Engineer: The target is a PemK-like protein from Actinomycetes, or possibly one domain of it.

Target sequence: MSGHGRPTAEFARTIAYAPDLDGAADPGEIVWTWVPFEEDPQQGKDRPVLVVGRDGDHLLGLMLSSKDYHRGDSDWQSIGTGSWDADRRESFVRLDRVLTVEENGIRREGAVCESNRFDAVADVLRERFGWT

Starting minibinder: NKIVKEKLKILTALYVAYAEALDAIMFSSEYVVKQNPNASKKEIKEVYRIYREAMKPLKKEKAKVKKEIEKLSQ

Co-folded model of the target and the binder:
């Protein structure tokens, strides 16, 4: 499986903001996961991912990126700035693909998406991808 | 009606192809940067500029396809 995830509609389920920094990672928390490169799977990059749910033992997440070319792309949505980016750059989440992430392999630093921004993302998942 | 449904299938496939191409370009840029750990900030900025320019026409075509899908779905 590539690090690109799978179509977001395939994971449609109920989404609710619930970032609890105790215990398991919950919707609204931003976590880091290793994403291998297609060119050489022995290499990769730690990438921030917004948790939006679970599927069994795996977290479901939307990849973050701070690249400005995402602005104006309907498949990417701003979630503002926060502690997940040392340079405090505006970040975007990828709406059309969901990553399945093993919870045992994530890194957590307590970063949380603001509730207003998360709710806007959840609204898009409901309106465009069949989430509830 | 049947012709519209077939057109929607073709446009959806084209949309996915553009999205996959944009993914490949985006992740390739991160790989290139990883392969050049001693690159200056200026060199890294130039790599991202090149990739951004490569992505622009694909983003434009993807947006056009999405608008057409939306029109036919109404």
């Amino acid at each position: 499986m590539s690090g690109h995830g799978r179509p977001t509609a395939e994971f449609a389920r109920t989404i609710a903001y619930a970032p609890d920094l105790d215990g398991a990672a919950d919707p609204g928390e931003i976590v880091w996961t290793w994403v291998p490169f297609e060119e050489d799977p022995q290499q990769g990059k730690d990438r921030p991912v917004l948790v939006v749910g679970r599927d069994g033992d795996h977290l479901l997440g939307l990849m973050l990126s701070s690249k400005d070319y995402h602005r104006g792309d309907s498949d990417w949505q701003s979630i503002g700035t926060g502690s997940w980016d040392a340079d405090r750059r505006e970040s975007f989440v990828r709406l059309d693909r969901v990553l399945t992430v093993e919870e045992n392999g994530i890194r957590r630093e307590g970063a949380v998406c603001e509730s207003n921004r998360f709710d806007a993302v959840a609204d898009v998942l409901r309106e465009r991808f069949g989430w509830t | 009606n049947k012709i519209v449904k077939e057109k929607l299938k073709i446009l959806t496939a084209l949309y996915v192809a553009y999205a996959e191409a944009l993914d490949a370009i985006m992740f390739s840029s991160e790989y290139v940067v990883k392969q050049n750990p001693n690159a200056s900030k200026k060199e890294i900025k130039e790599v991202y500029r090149i990739y951004r320019e490569a992505m622009k026409p694909l983003k434009k075509e993807k947006a056009k396809v999405k608008k057409e899908i939306e029109k036919l779905s109404q």

Analyst: All structures and binding effects here are computed, and none is measured.

Engineer: The first design makes the binder swaps Tyr15Phe and Lys62Arg. Tyr15 hydrogen-bonds to target Asp75, while Lys62 forms salt bridges with target Asp73 and Asp75. What happens?

Analyst: The pair is predicted to diminish binding, so the start remains the running best. No reliable pose emerges. Phenylalanine lacks the hydroxyl that bonds to Asp75, which may matter, but either swap could be responsible.

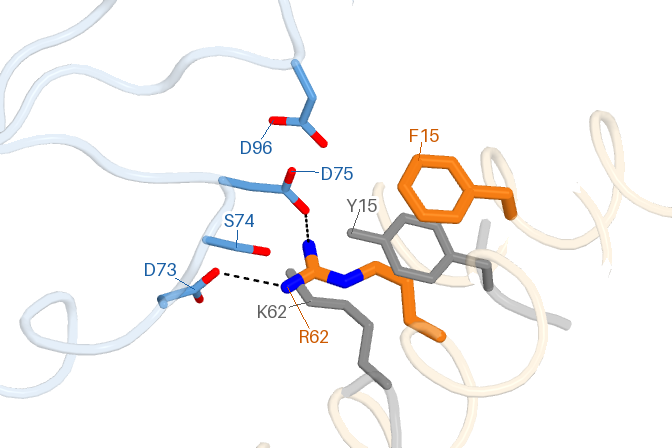
Lys62Arg and Tyr15Phe near target Asp73 and Asp75, with old side chains gray, new ones orange and target residues blue. Throughout, dashed lines are the polar contacts of just the one model drawn; a bond that most other predictions lack is treated as absent in the text.

Engineer: What about Glu30Ile with Tyr48Arg? Glu30 pairs with the target's Lys45 and Lys67, and Tyr48 rests against that same Lys67.

Analyst: Predicted binding diminishes sharply, and the binder's placement is uncertain. Removing an acid and adding a positive charge beside target lysines probably suits this patch poorly.

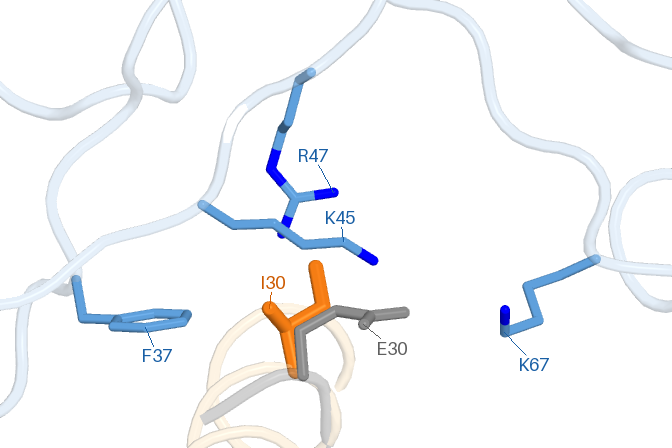
Glu30Ile, overlaid on the earlier pose, near target Lys45, Arg47 and Lys67.

Engineer: Next come Tyr48His and Lys66Ser. Tyr48 touches target Lys67, and Lys66 hydrogen-bonds to target Ser74 while lying near the like-charged Arg128.

Analyst: Binding is predicted to stay about level, so neither is kept. His48 only grazes Lys67, and Ser66 has no lasting contact. Relief from repulsion may offset the lost hydrogen bond.

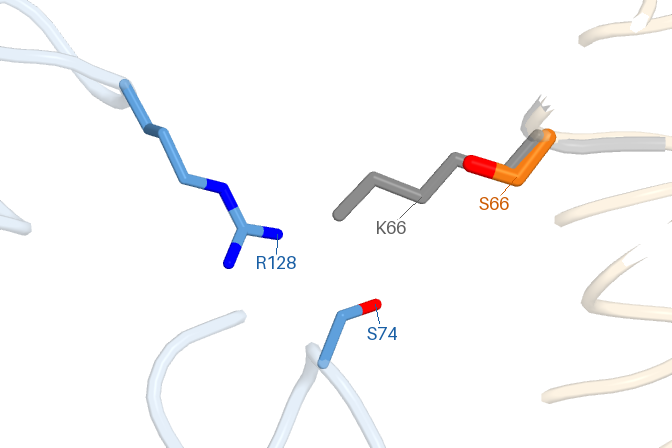
Lys66Ser beside target Ser74 and Arg128.

Engineer: And Tyr31Phe with Arg52Tyr? Tyr31 lies against target Phe37 and Glu39. Arg52 forms a salt bridge with target Asp68 and leans on Tyr69.

Analyst: The prediction shows little change, and the start stays. Phe31 keeps the tyrosine's partners and adds target Asp40, while Tyr52 holds Tyr69 without the salt bridge. That bridge and the hydroxyl at 31 both look dispensable.

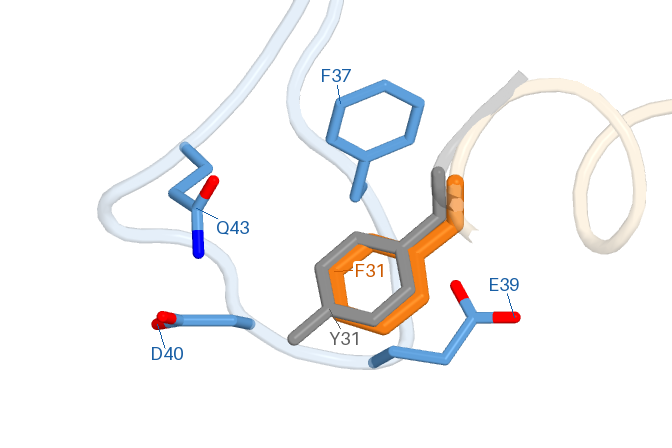
Tyr31Phe among target Phe37, Glu39, Asp40 and Gln43.

Engineer: How about Met26Ile and Tyr48Phe? Met26 nestles against target Trp76, and Tyr48 against target Lys67.

Analyst: They are predicted to diminish binding and are dropped. The model finds no dependable arrangement. Branched isoleucine might fit Trp76 less well than flexible methionine, but there are no contacts to test that idea.

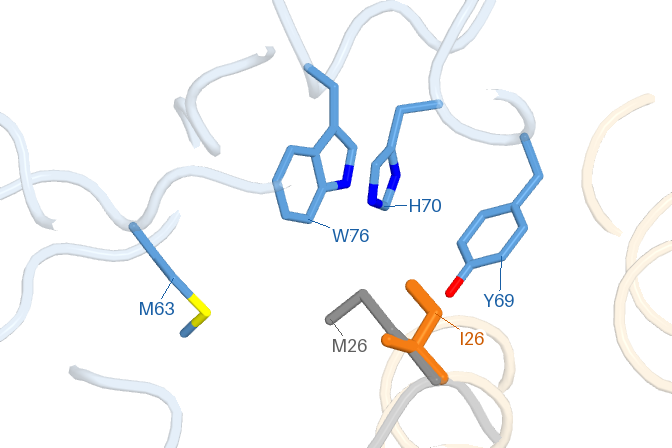
Met26Ile near target Met63, Tyr69, His70 and Trp76.

Engineer: Consider Ala24Gln and Lys34Phe, both on the first helix. Ala24 hardly reaches target His4, and Lys34 lies on target Phe37.

Analyst: Together they are predicted to boost binding, and this becomes the running best. Gln24 hydrogen-bonds to target Glu38. Phe34 covers target Phe37 and Gln43, though binder Gln35 loses its bond to Gln43. A longer polar reach and a nonpolar partner for Phe37 could both help.

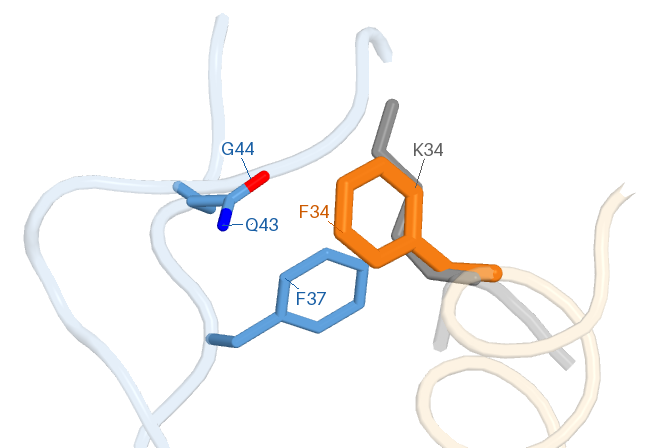
Lys34Phe beside target Phe37, Gln43 and Gly44.

Engineer: On that background, what do Tyr15Trp and Phe27Met do? Tyr15 touches and hydrogen-bonds to target Asp75, and Phe27 sits against target Arg47 and Met63.

Analyst: They diminish predicted binding, so the running best stands. Trp15 shifts to target Asp96, Met27 only skims target Val35 and Arg47, and binder Lys62 exchanges target Asp73 for Asp96. Losing the ring at 27 or the bond at 15 may unsettle the fit.

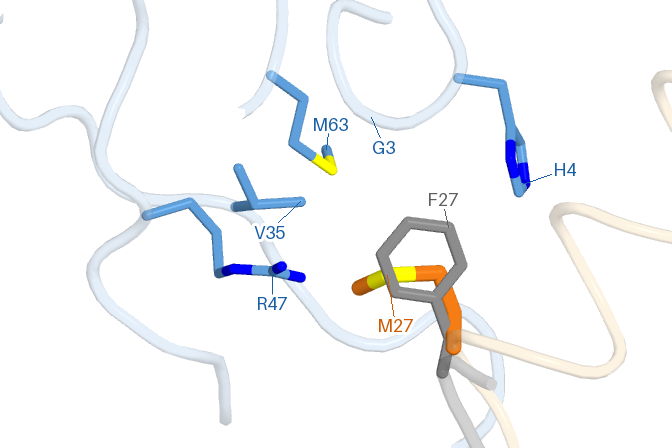
Phe27Met near target His4, Val35, Arg47 and Met63.

Engineer: Now Glu30Asp and Lys59Ile. Glu30 pairs with target Lys45 and Lys67. Lys59 lies along target Tyr69, bonds to its backbone and forms a salt bridge with Asp73.

Analyst: A large boost in binding is predicted, and both swaps join the running best. Asp30 tucks against target Lys45 and pairs with it and Arg47. Ile59 presses on Tyr69 and Asp73. The shorter acid may fit the basic cluster better, and isoleucine may give Tyr69 a better nonpolar surface, but their shares can't be separated.

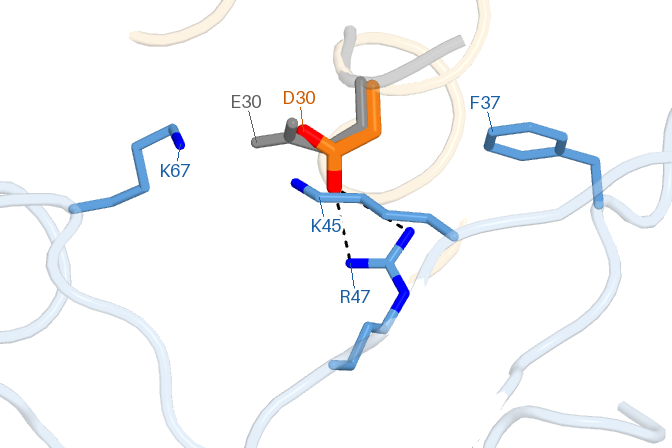
Glu30Asp among target Phe37, Lys45, Arg47 and Lys67.

Engineer: What of Asp23Ser with Ala63Asn? Asp23 hydrogen-bonds to target His4 and forms a salt bridge with Arg94. Binder Ala63 has no steady partner.

Analyst: This design is predicted to boost binding and takes over as the running best. Ser23 touches His4 and hydrogen-bonds to Arg94. Asn63 bonds to the backbone of target Gly72 and to both backbone and side chain of Ser74, plausibly anchoring that loop. Binder Gln24 also gains a bond to His4, and Asp30 a salt bridge to target Lys67.

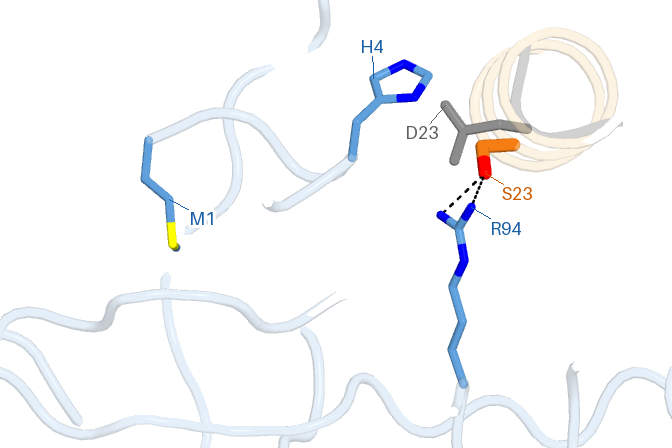
Asp23Ser near target Met1, His4 and Arg94.

Engineer: Suppose we take Ala19Tyr and Phe27Trp. Ala19 just brushes target Arg94 and Asp96, while Phe27 fits against target Gly3, His4, Arg47 and Met63.

Analyst: Binding is predicted to diminish, and neither is adopted. Tyr19 reaches target Asp75 and Arg97 and hydrogen-bonds to Asp96. However, Trp27 loses Gly3, and binder Gln24 lets go of His4. The added bulk may displace neighboring contacts.

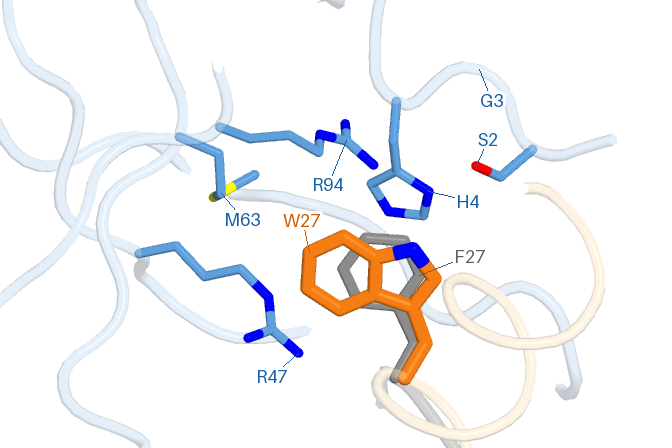
Phe27Trp near target Gly3, His4, Arg47 and Met63.

Engineer: And Tyr31Arg with Asn63Arg? Tyr31 spans target Phe37, Glu39 and Asp40, and Asn63 bonds to target Gly72 and Ser74.

Analyst: These are predicted to diminish binding greatly, leaving the running best in place. Arg31 keeps Phe37 and forms a salt bridge with Glu39 but loses Asp40. Arg63 holds only the Gly72 backbone. The new charge pair apparently cannot make up for the lost ring, the lost Ser74 bonds, or both.

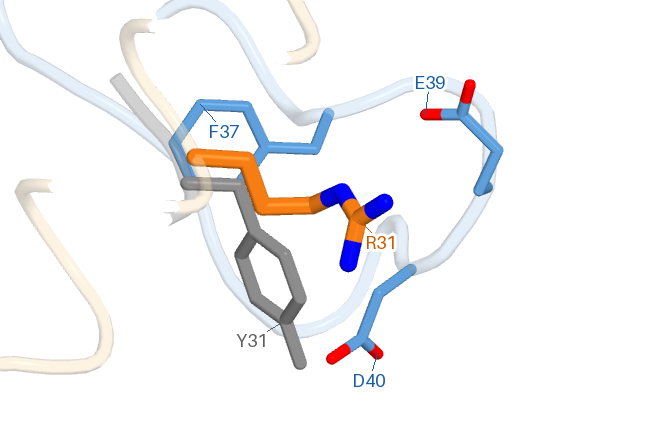
Tyr31Arg beside target Phe37, Glu39 and Asp40.

Engineer: How do Glu20His and Phe27Thr fare? Glu20 forms a salt bridge with target Arg97, and Phe27 contacts target Gly3, His4, Arg47 and Met63.

Analyst: Predicted binding is much diminished, so both are set aside. His20 finds no stable partner, and Thr27 scarcely meets His4 and Arg47. Threonine is probably too small for this space, and the missing salt bridge may add to the cost.

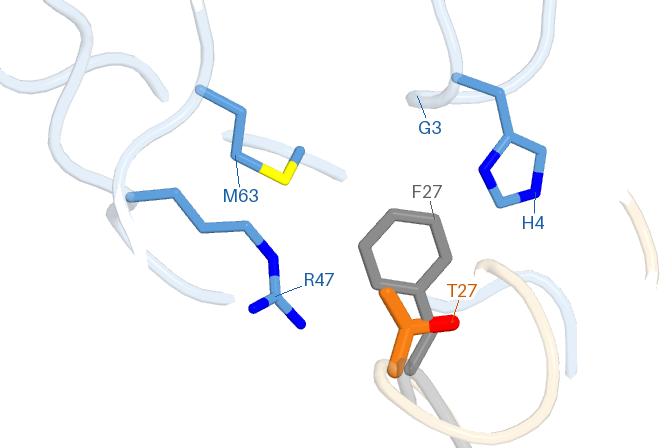
Phe27Thr near target Gly3, His4, Arg47 and Met63.

Engineer: Then Ser23Gln and Tyr31Trp? Ser23 touches target His4 and bonds to Arg94, while Tyr31 covers target Phe37, Glu39 and Asp40.

Analyst: Binding is expected to be much the same, and the running best holds. Gln23 keeps the serine's partners and adds a bond to the backbone of target Gly3, though binder Phe27 loses His4. Trp31 covers the same surface as tyrosine. Both positions seem to accept larger residues of similar chemistry.

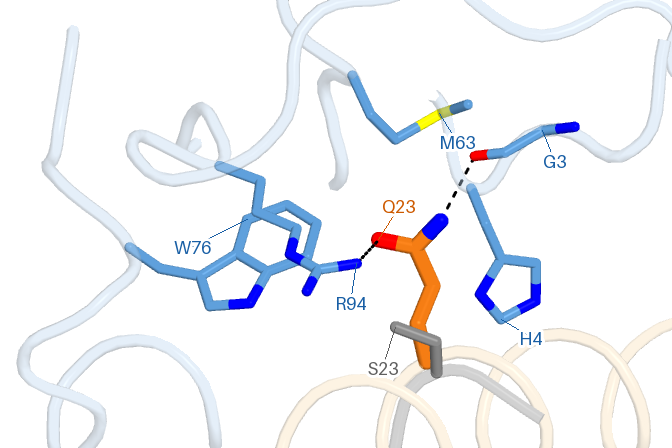
Ser23Gln near target Gly3, His4 and Arg94.

Engineer: What about Tyr48Ser and Lys62Glu on the second helix? Tyr48 leans on target Lys67, and Lys62 pairs with target Asp73 and Asp75.

Analyst: The model predicts severely diminished binding, so these go no further. It gives no trustworthy pose. Glutamate would face acids that should repel it, and serine would probably leave Lys67 uncovered.

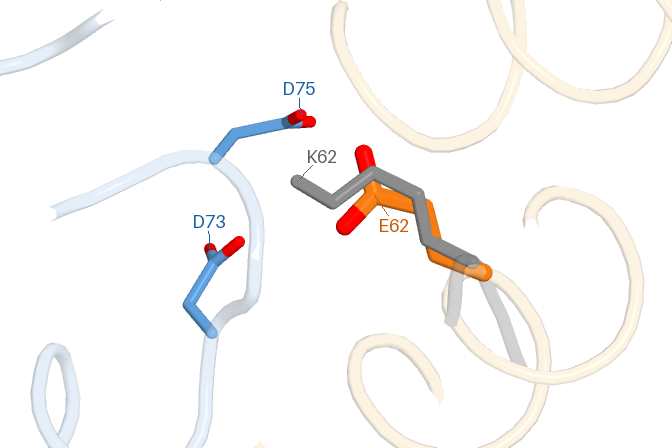
Lys62Glu, overlaid on the earlier pose, beside target Asp73 and Asp75.

Engineer: Take Phe27Trp with Phe34Lys. Phe27 meets target Gly3, His4, Arg47 and Met63, and Phe34 meets target Phe37 and Gln43.

Analyst: That combination is predicted to diminish binding substantially and is discarded. Trp27 trades His4 for target Val35, and Lys34 touches only Phe37. Binder Glu20 also loses target Arg97. Tryptophan features in another losing design, so it is suspect, and giving up nonpolar cover at 34 may deepen the loss.

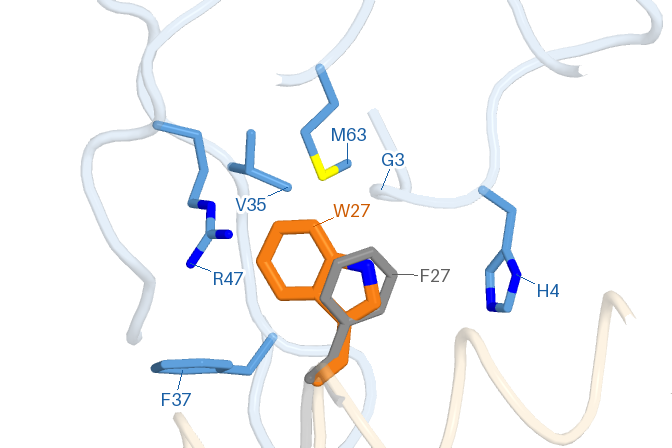
Phe27Trp near target Gly3, Val35, Arg47 and Met63.

Engineer: And Ile59Phe with Lys66Arg? Ile59 rests on target Tyr69 and Asp73. Lys66 now bonds to target Ser74 and pairs with Asp75, still close to Arg128.

Analyst: Diminished binding is the prediction, so the running best is unchanged. Phe59 keeps the same partners. Arg66 retains a bond to Ser74 but loses its backbone and Asp75, and binder Asn63 loses its bonds to the target backbone. The larger side chains may disturb the fit along this loop.

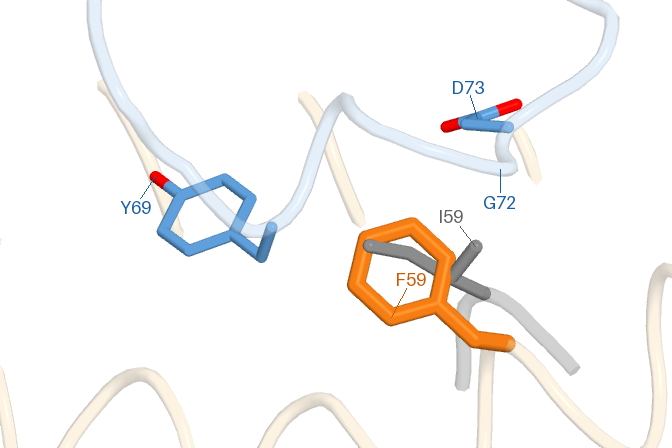
Ile59Phe beside target Tyr69, Gly72 and Asp73.

Engineer: How about Gln24Val and Tyr31Ile? Gln24 hydrogen-bonds to target His4, and Tyr31 lies across target Phe37, Glu39 and Asp40.

Analyst: They are predicted to diminish binding steeply and are not kept. Val24 only grazes target His4 and Glu38, Ile31 misses Asp40, and binder Asp30 loses its bridge to target Lys67. Nonpolar character alone may not replace a flat ring at 31, though the swap at 24 could contribute.

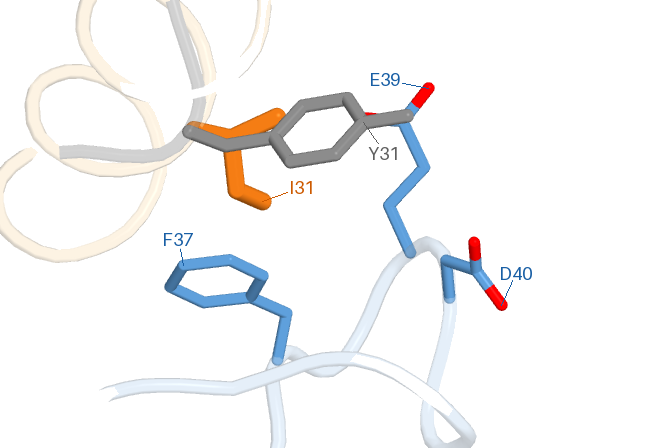
Tyr31Ile near target Phe37, Glu39 and Asp40.

Engineer: What do Tyr31Phe and Phe34Leu give? Both old residues touch target Phe37, with Tyr31 also on Glu39 and Asp40, and Phe34 on Gln43.

Analyst: Predicted binding hardly moves, and the running best remains. Both replacements keep those partners, suggesting that 31 can do without a hydroxyl and 34 without a ring. Binder Gln24 loses its bond to target His4, while Gln35 regains Gln43.

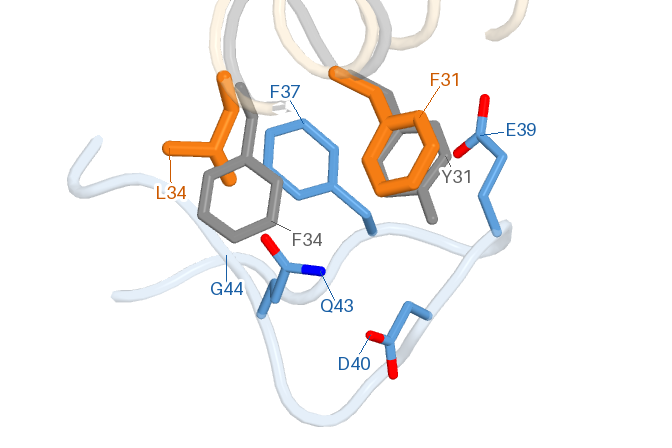
Tyr31Phe and Phe34Leu near target Phe37, Glu39, Asp40 and Gln43.

Engineer: And Gln24Ile with Lys62Glu? Gln24 bonds to target His4, and Lys62 forms salt bridges with target Asp73 and Asp75.

Analyst: The pair is predicted to diminish binding heavily and is left out. Ile24 touches His4 without a hydrogen bond. Glu62 sits close to the aspartates, and neighboring binder Asn63 loses target Ser74. Repulsion is a likely cause, since both designs with Glu62 fall far behind, though neither isolates it.

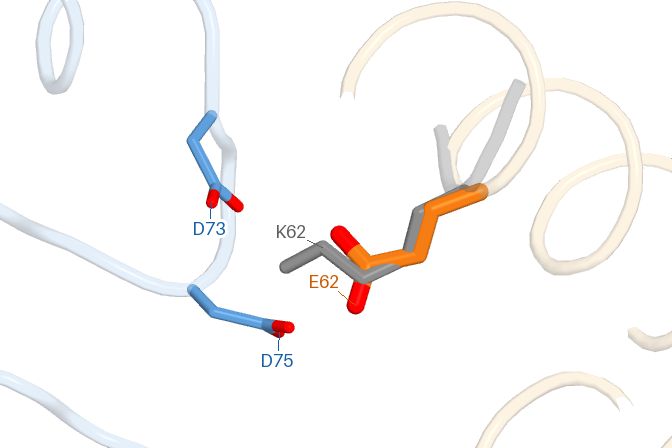
Lys62Glu facing target Asp73 and Asp75.

Engineer: Which design comes out best overall?

Analyst: The one carrying Asp23Ser, Ala24Gln, Glu30Asp, Lys34Phe, Lys59Ile and Ala63Asn. It is predicted to bind far better than the start, with a confidently modelled interface.

Final sequence: NKIVKEKLKILTALYVAYAEALSQIMFSSDYVVFQNPNASKKEIKEVYRIYREAMKPLIKEKNKVKKEIEKLSQ

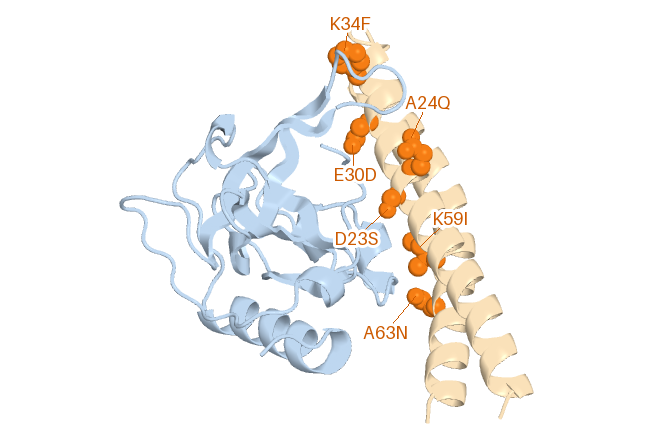
The final complex, with the target pale blue, the binder pale orange and side chains that differ from the start as orange spheres.

Engineer: So what does this target want from a binder?

Analyst: Every swap comes paired, so single-position preferences are inferences. On the binder's first helix, the predictions favor phenylalanine at 27 against target Arg47 and Met63, and aspartate at 30 among target Lys45, Arg47 and Lys67. Target Phe37 suits an aromatic ring at 31 and phenylalanine or leucine at 34. Serine or glutamine at 23 and glutamine at 24 offer polar partners to target Arg94 and His4. The best design also retains Tyr15, Glu20 and Met26, facing target Asp75, Arg97 and Trp76 respectively.

On the second helix, they favor isoleucine at 59 against target Tyr69, lysine at 62 for target Asp73 and Asp75, and asparagine at 63 for the target's Gly72 to Ser74 loop. Tyr48 and Lys66 remain, although histidine and serine there are tolerated together.

The predictions argue against an acid at 62, losing the acid at 30, arginine or isoleucine at 31, branched nonpolar residues at 24, and replacing Phe27 with methionine, threonine or tryptophan. They favor close fit and matched charge over added bulk.